Side-chain swaps in a nanobody against a bacterial peptidase A2 domain-containing protein

The target was a bacterial peptidase A2 domain-containing protein, with this sequence: MQIELEAPPATASRVFAEPPVWQAMLDRHCELFTEMIPGSAVGFVPRTGSGIQPGKHVAGLVDSGSDVAMMRWMADGSGMVASVEPYPGFQGARVDLLFVADDVALAVMHASLDGDTLSSIKRLIRQGNIMFFVLRTKFELQDAGYEEFLDTLGLAFLGACR

The starting nanobody, numbered sequentially rather than by an antibody scheme, was: EVQLVESGGGLVRAGGSLRLSCAASLRTSSLIALLVGWFRQDPGKEREFVAAIYLSGGSTSYPDSVKGRFTISKDNARNAVYLQMNNLKPEDTAVYYCAVLVLDEDTDRYDFYWGQGTQVTVSS

Folding the sequences together gives this model.
Amino acid sequence: MQIELEAPPATASRVFAEPPVWQAMLDRHCELFTEMIPGSAVGFVPRTGSGIQPGKHVAGLVDSGSDVAMMRWMADGSGMVASVEPYPGFQGARVDLLFVADDVALAVMHASLDGDTLSSIKRLIRQGNIMFFVLRTKFELQDAGYEEFLDTLGLAFLGACR
Amino acid sequence: EVQLVESGGGLVRAGGSLRLSCAASLRTSSLIALLVGWFRQDPGKEREFVAAIYLSGGSTSYPDSVKGRFTISKDNARNAVYLQMNNLKPEDTAVYYCAVLVLDEDTDRYDFYWGQGTQVTVSS
Repeated sequence: MQIELEAPPATASRVFAEPPVWQAMLDRHCELFTEMIPGSAVGFVPRTGSGIQPGKHVAGLVDSGSDVAMMRWMADGSGMVASVEPYPGFQGARVDLLFVADDVALAVMHASLDGDTLSSIKRLIRQGNIMFFVLRTKFELQDAGYEEFLDTLGLAFLGACR
Repeated sequence: EVQLVESGGGLVRAGGSLRLSCAASLRTSSLIALLVGWFRQDPGKEREFVAAIYLSGGSTSYPDSVKGRFTISKDNARNAVYLQMNNLKPEDTAVYYCAVLVLDEDTDRYDFYWGQGTQVTVSS
């Protein structure tokens, strides 16, 4: 039984920008994350190459990891910590929310890192360039302290997971 | 309104070089240009990101498949963006598109505007 814990696939590191640049953005917004229970996590994957298909509910998603990487934001009690890792497939990601970005979304997210990144993500979700999967119940998200973060992304109504 | 004019494609032997050019103009004050980029498309596949230059700060981005071989740059005096392609490989054969990513402040939406595409063919 072999576990690949090696370097992330090249696609994500080139497209999502480097983790330290993402970390700087998250640090500017740390107040959104201080109430999150440590270990709470969200993930971002490119739609291309991920095996994720529009319109599938959580139970129907492809389980395989692919050649793509996942960017993870994980709460540590004082904010979010950004990292990039190989995408291990839907069940192995161990995130509370999984965001799936098309090529437009990847470009806009990268272009907005020195500015208003979260507003850009909100627009991309509304426009459909980012789709998402909610991997916890609405109650679990509220208990984990996601409320202000979700509100910032225009997702305060989250109970509509599929 | 956005206008994109591309040039510089053609046939080249493997190991050779080409320089693609893209002239872009935005005619309305509601459009904010965020980046100018190059994309390519193989027959039967989706468009693939190749290079981008971010207008705020001027940083550049490339996938590993072209990193170190391709260079995107801008010339503000000529209002043009260039893609210098060196050490070309048969795998680089594709139609190359110039694009500009904008935020339209009137509609609060992101859009790409695309050029007509230019064929690059790399023979072995």

All the complexes were modeled, so the structures and binding outcomes are predictions, not measurements.

1. We began by changing the binder's leucine 101 to isoleucine and aspartate 108 to tyrosine, both in CDR3. Leu101 had packed against target Val108, while Asp108 formed salt bridges with target Arg123 and Arg126. Modeling suggested that the binder lost affinity, so the starting design remained the reference. The mutant had no reliable pose, perhaps because tyrosine could not supply the charge that paired with those arginines.

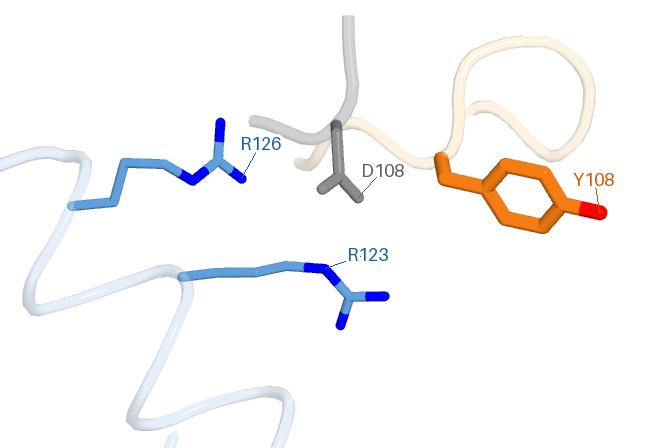
Aspartate 108 to tyrosine beside target Arg123 and Arg126, with the old side chain gray, the new one orange and target residues blue. In every panel, a dashed line is a polar contact in that particular model; a bond that most other predictions lack is treated as absent in the text.

2. In CDR2, we swapped glycine 57 to isoleucine and serine 61 to glutamine. Gly57 had made no lasting contact, and Ser61 only grazed target Arg14 and His110. Predicted binding was stronger, and this mutant became the reference. Ile57 packed against target His110 and Asp114, plausibly filling unused space, while Gln61 stayed peripheral. The pose moved, giving binder Ser59 a hydrogen bond to target His110 but costing binder Asp64 its salt bridge with target Arg14.

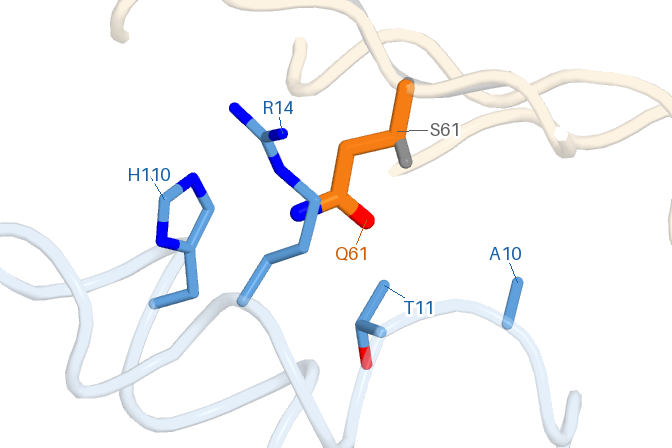
Serine 61 to glutamine, with target Ala10, Thr11, Arg14 and His110.

3. Next came leucine 35 to arginine in CDR1 and arginine 109 to glutamine in CDR3. Leu35 had brushed target Pro8 and Ala107, and Arg109 had brushed target Gln127. Computed affinity fell sharply relative to the reference. No dependable pose emerged. A long, charged side chain at 35 may have suited those nonpolar neighbors poorly, though either swap could have been responsible.

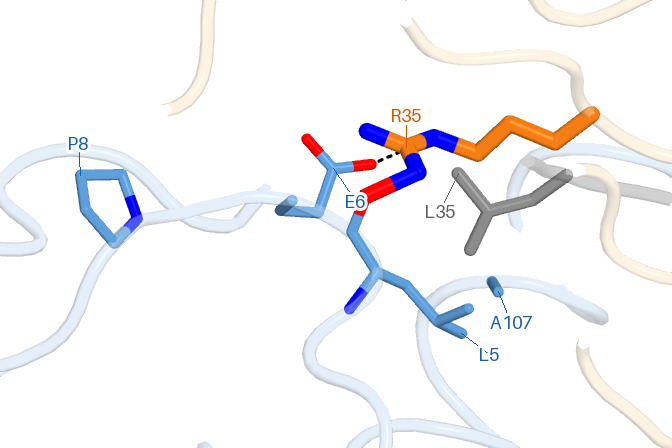
Leucine 35 to arginine, with target Leu5, Glu6, Pro8 and Ala107.

4. We then changed isoleucine 32 to threonine in CDR1 and leucine 103 to phenylalanine in CDR3. Ile32 had no regular partner, and Leu103 lay against target Arg123. This mutant was predicted to bind better and became the reference. Thr32 stayed clear of the target, while Phe103 kept the Arg123 contact, an aromatic ring being a plausible match for arginine's flat, charged end. The pose also shifted, removing a potentially repulsive approach between binder Lys67 and target Arg14.

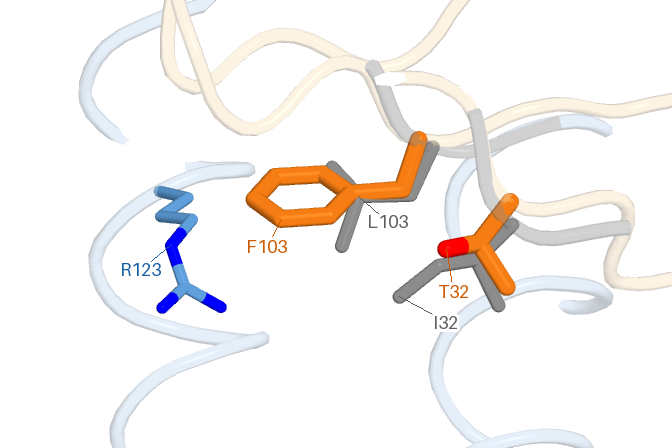
Leucine 103 to phenylalanine and isoleucine 32 to threonine, with target Arg123.

5. Within CDR3, we swapped aspartate 104 to asparagine and phenylalanine 112 to valine. Neither old residue touched the target consistently in the reference. The pair boosted predicted binding, and both swaps were carried forward. In an adjusted pose, Val112 lightly touched target Met1 and Val104, and Asn104 still had no partner. Such faint contacts did not explain the gain.

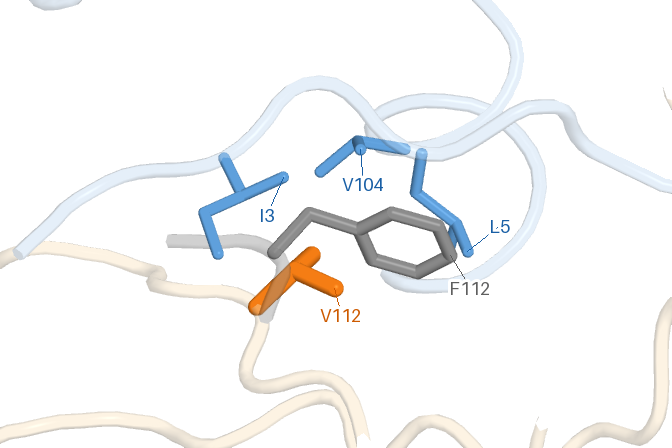
Phenylalanine 112 to valine, with target Ile3, Leu5 and Val104.

6. The next mutant took leucine 101 to alanine and tyrosine 110 to leucine. Both old residues had packed against target Val108. Tyr110 also lay against target Arg123, Leu124 and Gln127, hydrogen-bonding to Ser120 and Arg123 and, through a backbone bond, to Gln127. Modeling suggested a large loss of affinity. The binder found no convincing pose, probably because both side chains had shrunk and leucine lacked tyrosine's hydroxyl.

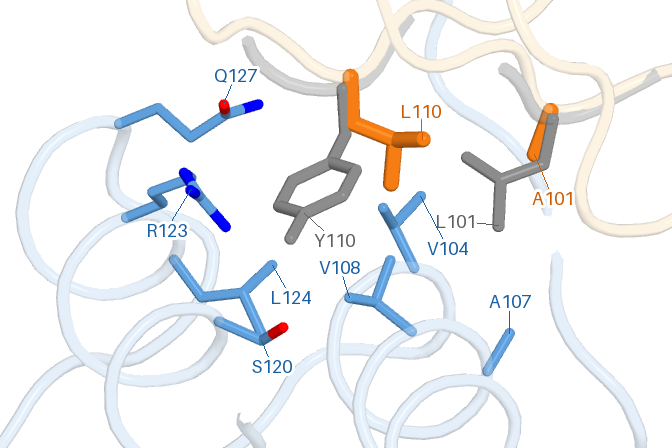
Tyrosine 110 to leucine and leucine 101 to alanine, with target Val108, Ser120, Arg123, Leu124 and Gln127.

7. Back in CDR2, we changed serine 56 to tryptophan and serine 59 to glutamine. Ser56 had skimmed target Asp114, and Ser59 hydrogen-bonded to target His110. Predicted binding was much weaker than in the reference. The pose moved, Trp56 still only skimmed Asp114, and Gln59 lost steady contact with the target. The bond to His110 may have required a short polar side chain.

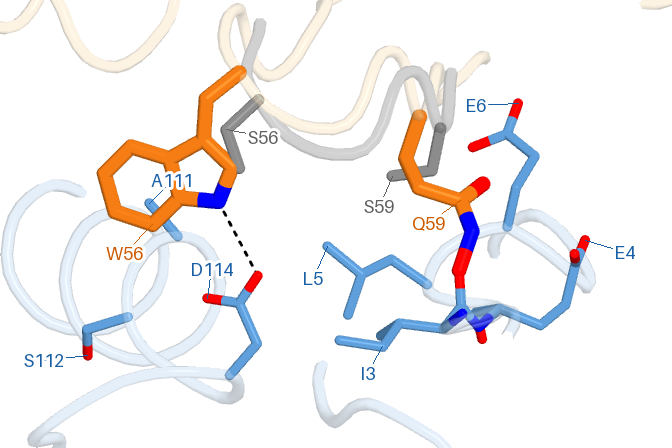
Serine 59 to glutamine and serine 56 to tryptophan, with target residues including Ala111, Ser112 and Asp114.

8. Here the swaps were tyrosine 54 to phenylalanine in CDR2 and aspartate 111 to tryptophan in CDR3. Tyr54 had rested on target Ala107, His110 and Ala111, whereas Asp111 had no stable contact. Computed affinity fell. In a shifted pose, Phe54 kept the same partners and Trp111 reached target Gln2. The missing hydroxyl or the missing negative charge might have mattered, but the contacts gave no clear reason.

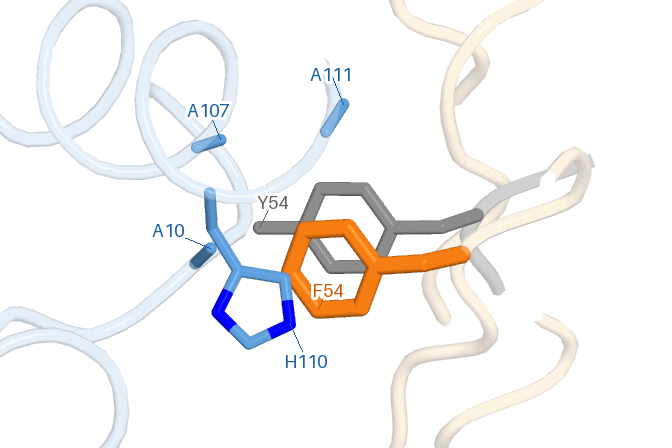
Tyrosine 54 to phenylalanine, with target Ala10, Ala107, His110 and Ala111.

9. We next combined aspartate 108 to tyrosine with tyrosine 110 to glycine. Asp108 had paired with target Arg123 and Arg126, and Tyr110 had spanned target Val108, Ser120, Arg123, Leu124 and Gln127. The mutant was predicted to bind far worse. It had no reliable pose, and a tyrosine at 108 apparently could not make up for removing both the charge there and the ring at 110.

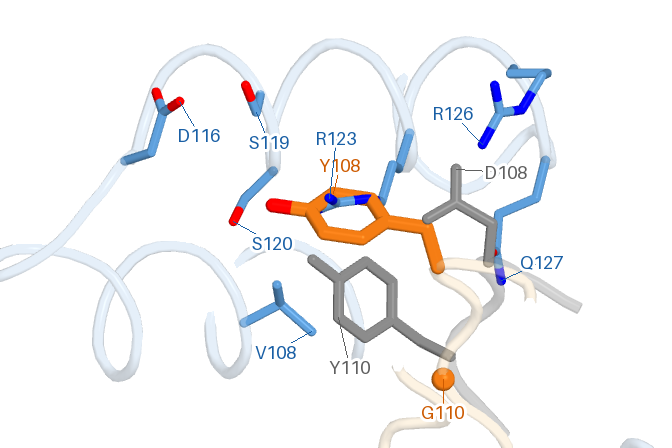
Aspartate 108 to tyrosine and tyrosine 110 to glycine, with target Val108, Ser120, Arg123, Arg126 and Gln127.

10. We swapped leucine 34 to tyrosine in CDR1, along with tyrosine 54 to lysine. Leu34 had grazed target Val108 and Ala111, while Tyr54 covered target Ala107, His110 and Ala111. These swaps greatly reduced predicted binding. The model could not place the binder with confidence. Lysine likely made a poor cover for that largely nonpolar patch, and Tyr34 may have added crowding.

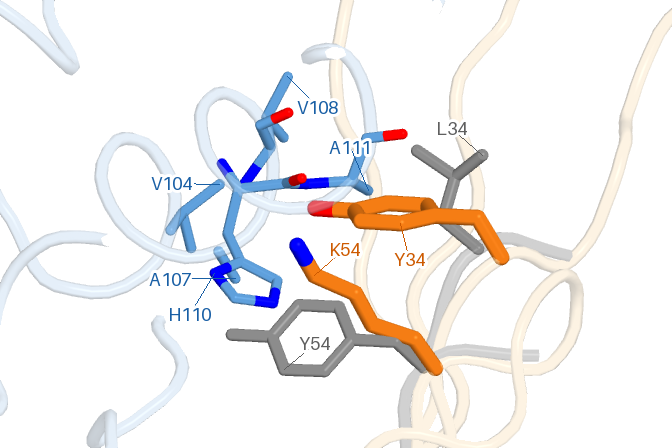
Tyrosine 54 to lysine and leucine 34 to tyrosine, with target Ala107, Val108, His110 and Ala111.

11. In CDR3, we changed aspartate 111 to arginine and tyrosine 113 to arginine. Neither old side chain had held a steady contact with the target. Modeling suggested that the binder lost much of its affinity. The arginines made no steady contacts either, leaving the loss unexplained. Added positive charge might have disturbed the loop or been unwelcome near the target's own arginines.

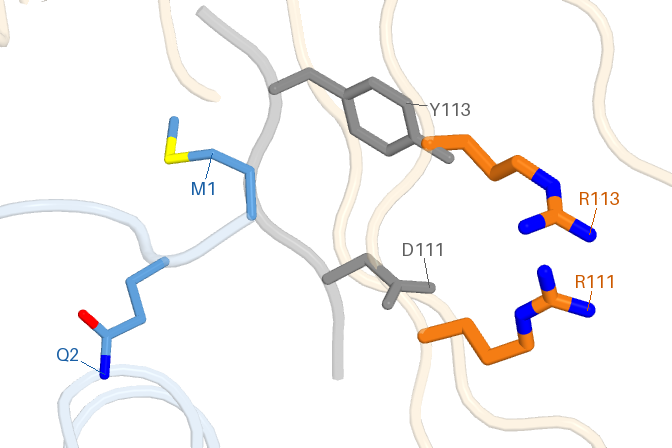
Aspartate 111 to arginine and tyrosine 113 to arginine, with target Met1 and Gln2.

12. The next pair was leucine 34 to isoleucine and arginine 109 to lysine. Leu34 had lightly touched target Val108 and Ala111, and Arg109 packed against target Gln127. Predicted binding was weaker than in the reference. Lys109 kept the Gln127 contact, and Ile34 brushed only Ala111. The pose shifted and binder Tyr110 lost its hydrogen bond to target Arg123, so these conservative swaps may have acted indirectly.

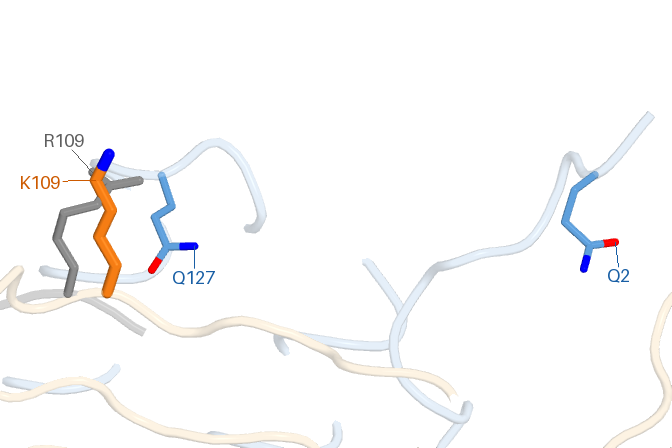
Arginine 109 to lysine, with target Gln2 and Gln127.

13. We also paired arginine 109 to lysine with aspartate 111 to asparagine. Arg109 had leaned on target Gln127, and Asp111 had no regular partner. Computed affinity fell relative to the reference. Lys109 still reached Gln127 and Asn111 stayed free, but the pose moved and binder Tyr110 stopped packing against Gln127. Both Lys109 mutants had thus disturbed Tyr110, suggesting that arginine helped to position its neighbor.

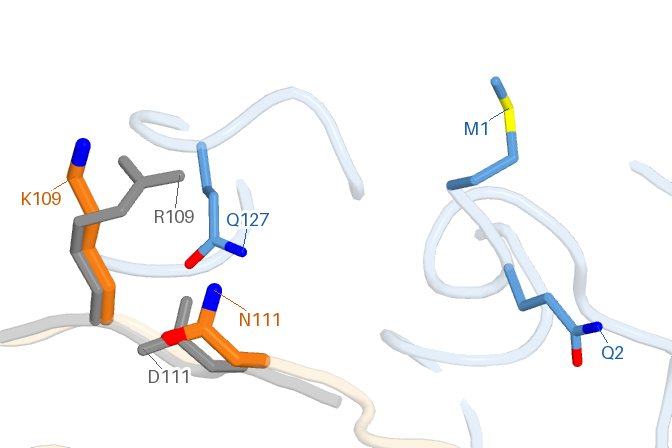
Arginine 109 to lysine and aspartate 111 to asparagine, with target Met1, Gln2 and Gln127.

14. Then came serine 59 to phenylalanine and arginine 109 to isoleucine. Ser59 had hydrogen-bonded to target His110, and Arg109 had lain against target Gln127. This mutant was expected to bind far worse. No trustworthy pose was found. Phenylalanine could not make serine's hydrogen bond, and the shorter, branched isoleucine was probably a poor substitute for arginine.

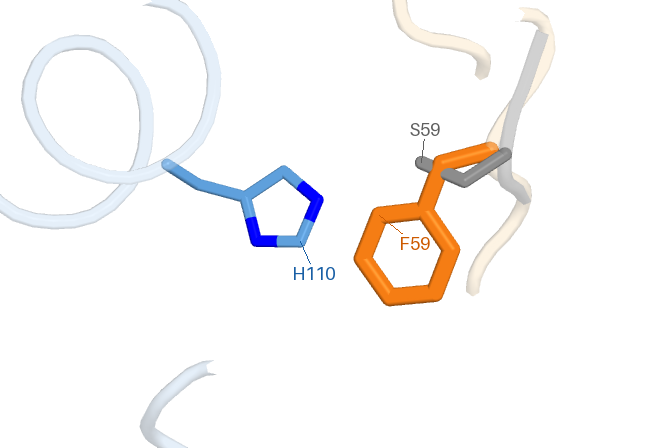
Serine 59 to phenylalanine, with target His110.

15. We changed leucine 35 to glycine in CDR1 and leucine 55 to phenylalanine in CDR2. Leu35 had just brushed target Ala107, and Leu55 had no lasting contact. The swaps boosted predicted binding, making this mutant the reference. Neither new residue touched the target steadily, but the binder resettled. Its Ser56 gained a hydrogen bond to target Asp114, Ile57 gained a backbone bond to the same residue, and Tyr110 packed against target Ser120. The benefit therefore seemed indirect.

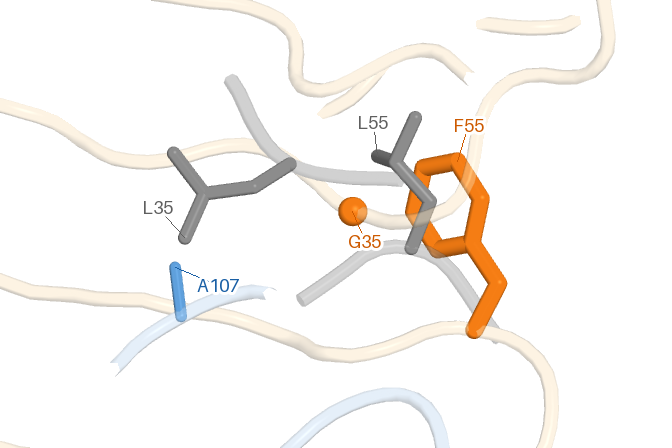
Leucine 35 to glycine and leucine 55 to phenylalanine, with target Ala107.

16. We swapped isoleucine 57 to glutamate and tyrosine 110 to arginine. Ile57 had packed against target Leu113 and Asp114, while Tyr110 nestled among target Val108, Ser120, Arg123, Leu124 and Gln127. Modeling suggested a steep loss of affinity. The mutant had no dependable pose. Each swap risked repulsion between like charges, with Glu57 near target Asp114 and Arg110 near target Arg123.

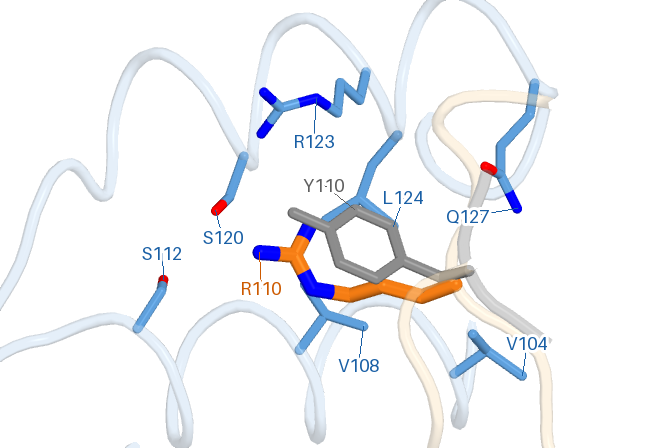
Tyrosine 110 to arginine, with target Val108, Ser120, Arg123, Leu124 and Gln127.

17. We combined leucine 101 to phenylalanine with aspartate 108 to tyrosine. Leu101 had sat against target Ala107 and Val108, and Asp108 had formed salt bridges with target Arg123 and Arg126. Predicted binding was much weaker than in the reference. As with every Tyr108 mutant, no reliable pose emerged. That pointed to the lost salt bridges, although the larger Phe101 may also have fitted badly.

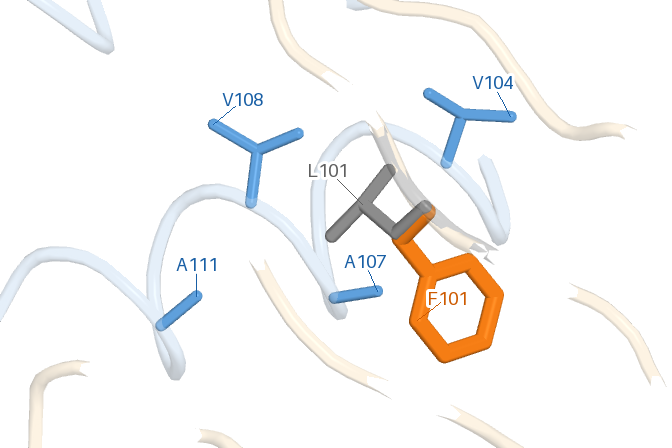
Leucine 101 to phenylalanine, with target Val104, Ala107, Val108 and Ala111.

The best design was mutant 15, which had a confidently modeled interface and was predicted to bind far better than the starting nanobody. It carried Thr32, Gly35, Phe55, Ile57, Gln61, Phe103, Asn104 and Val112, in this sequence: EVQLVESGGGLVRAGGSLRLSCAASLRTSSLTALGVGWFRQDPGKEREFVAAIYFSIGSTQYPDSVKGRFTISKDNARNAVYLQMNNLKPEDTAVYYCAVLVFNEDTDRYDVYWGQGTQVTVSS

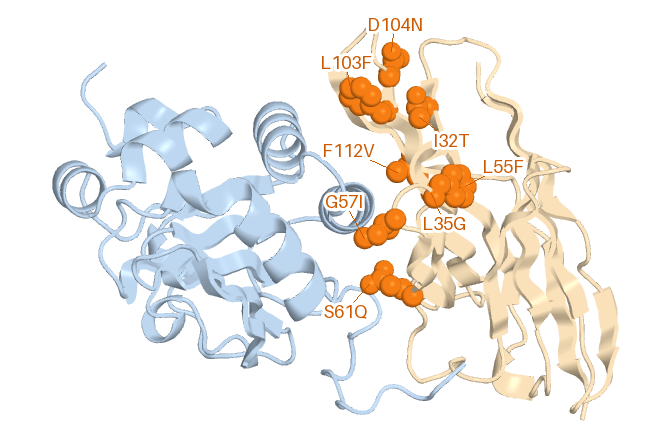
The final complex, with the target pale blue, the binder pale orange and the side chains that differ from the start as orange spheres.

So what did this target want? Because the swaps came in pairs, individual preferences remained inferences. In CDR3, the predictions favored Tyr110, whose ring and hydroxyl suited the mixed surface of target Val108, Ser120, Arg123, Leu124 and Gln127, and a negatively charged Asp108 facing target Arg123 and Arg126. Around these, they favored binder Arg109 against target Gln127, an aromatic Phe103 against target Arg123, and the aliphatic Leu101 and Val112 on the nonpolar patch of target Val104, Ala107 and Val108.

In CDR2, they favored Tyr54 over target Ala107, His110 and Ala111, and a hydrophobic Ile57 against target Leu113 and Asp114. Small polar serines at binder positions 56 and 59 supplied hydrogen bonds to target Asp114 and His110, respectively.

The predictions argued against replacing binder Asp108 or Tyr110, enlarging those serines, or putting charged side chains at binder positions 35, 54 or 57. They also favored keeping binder Leu34, Arg109 and Asp111, since even conservative swaps there accompanied weaker predicted binding.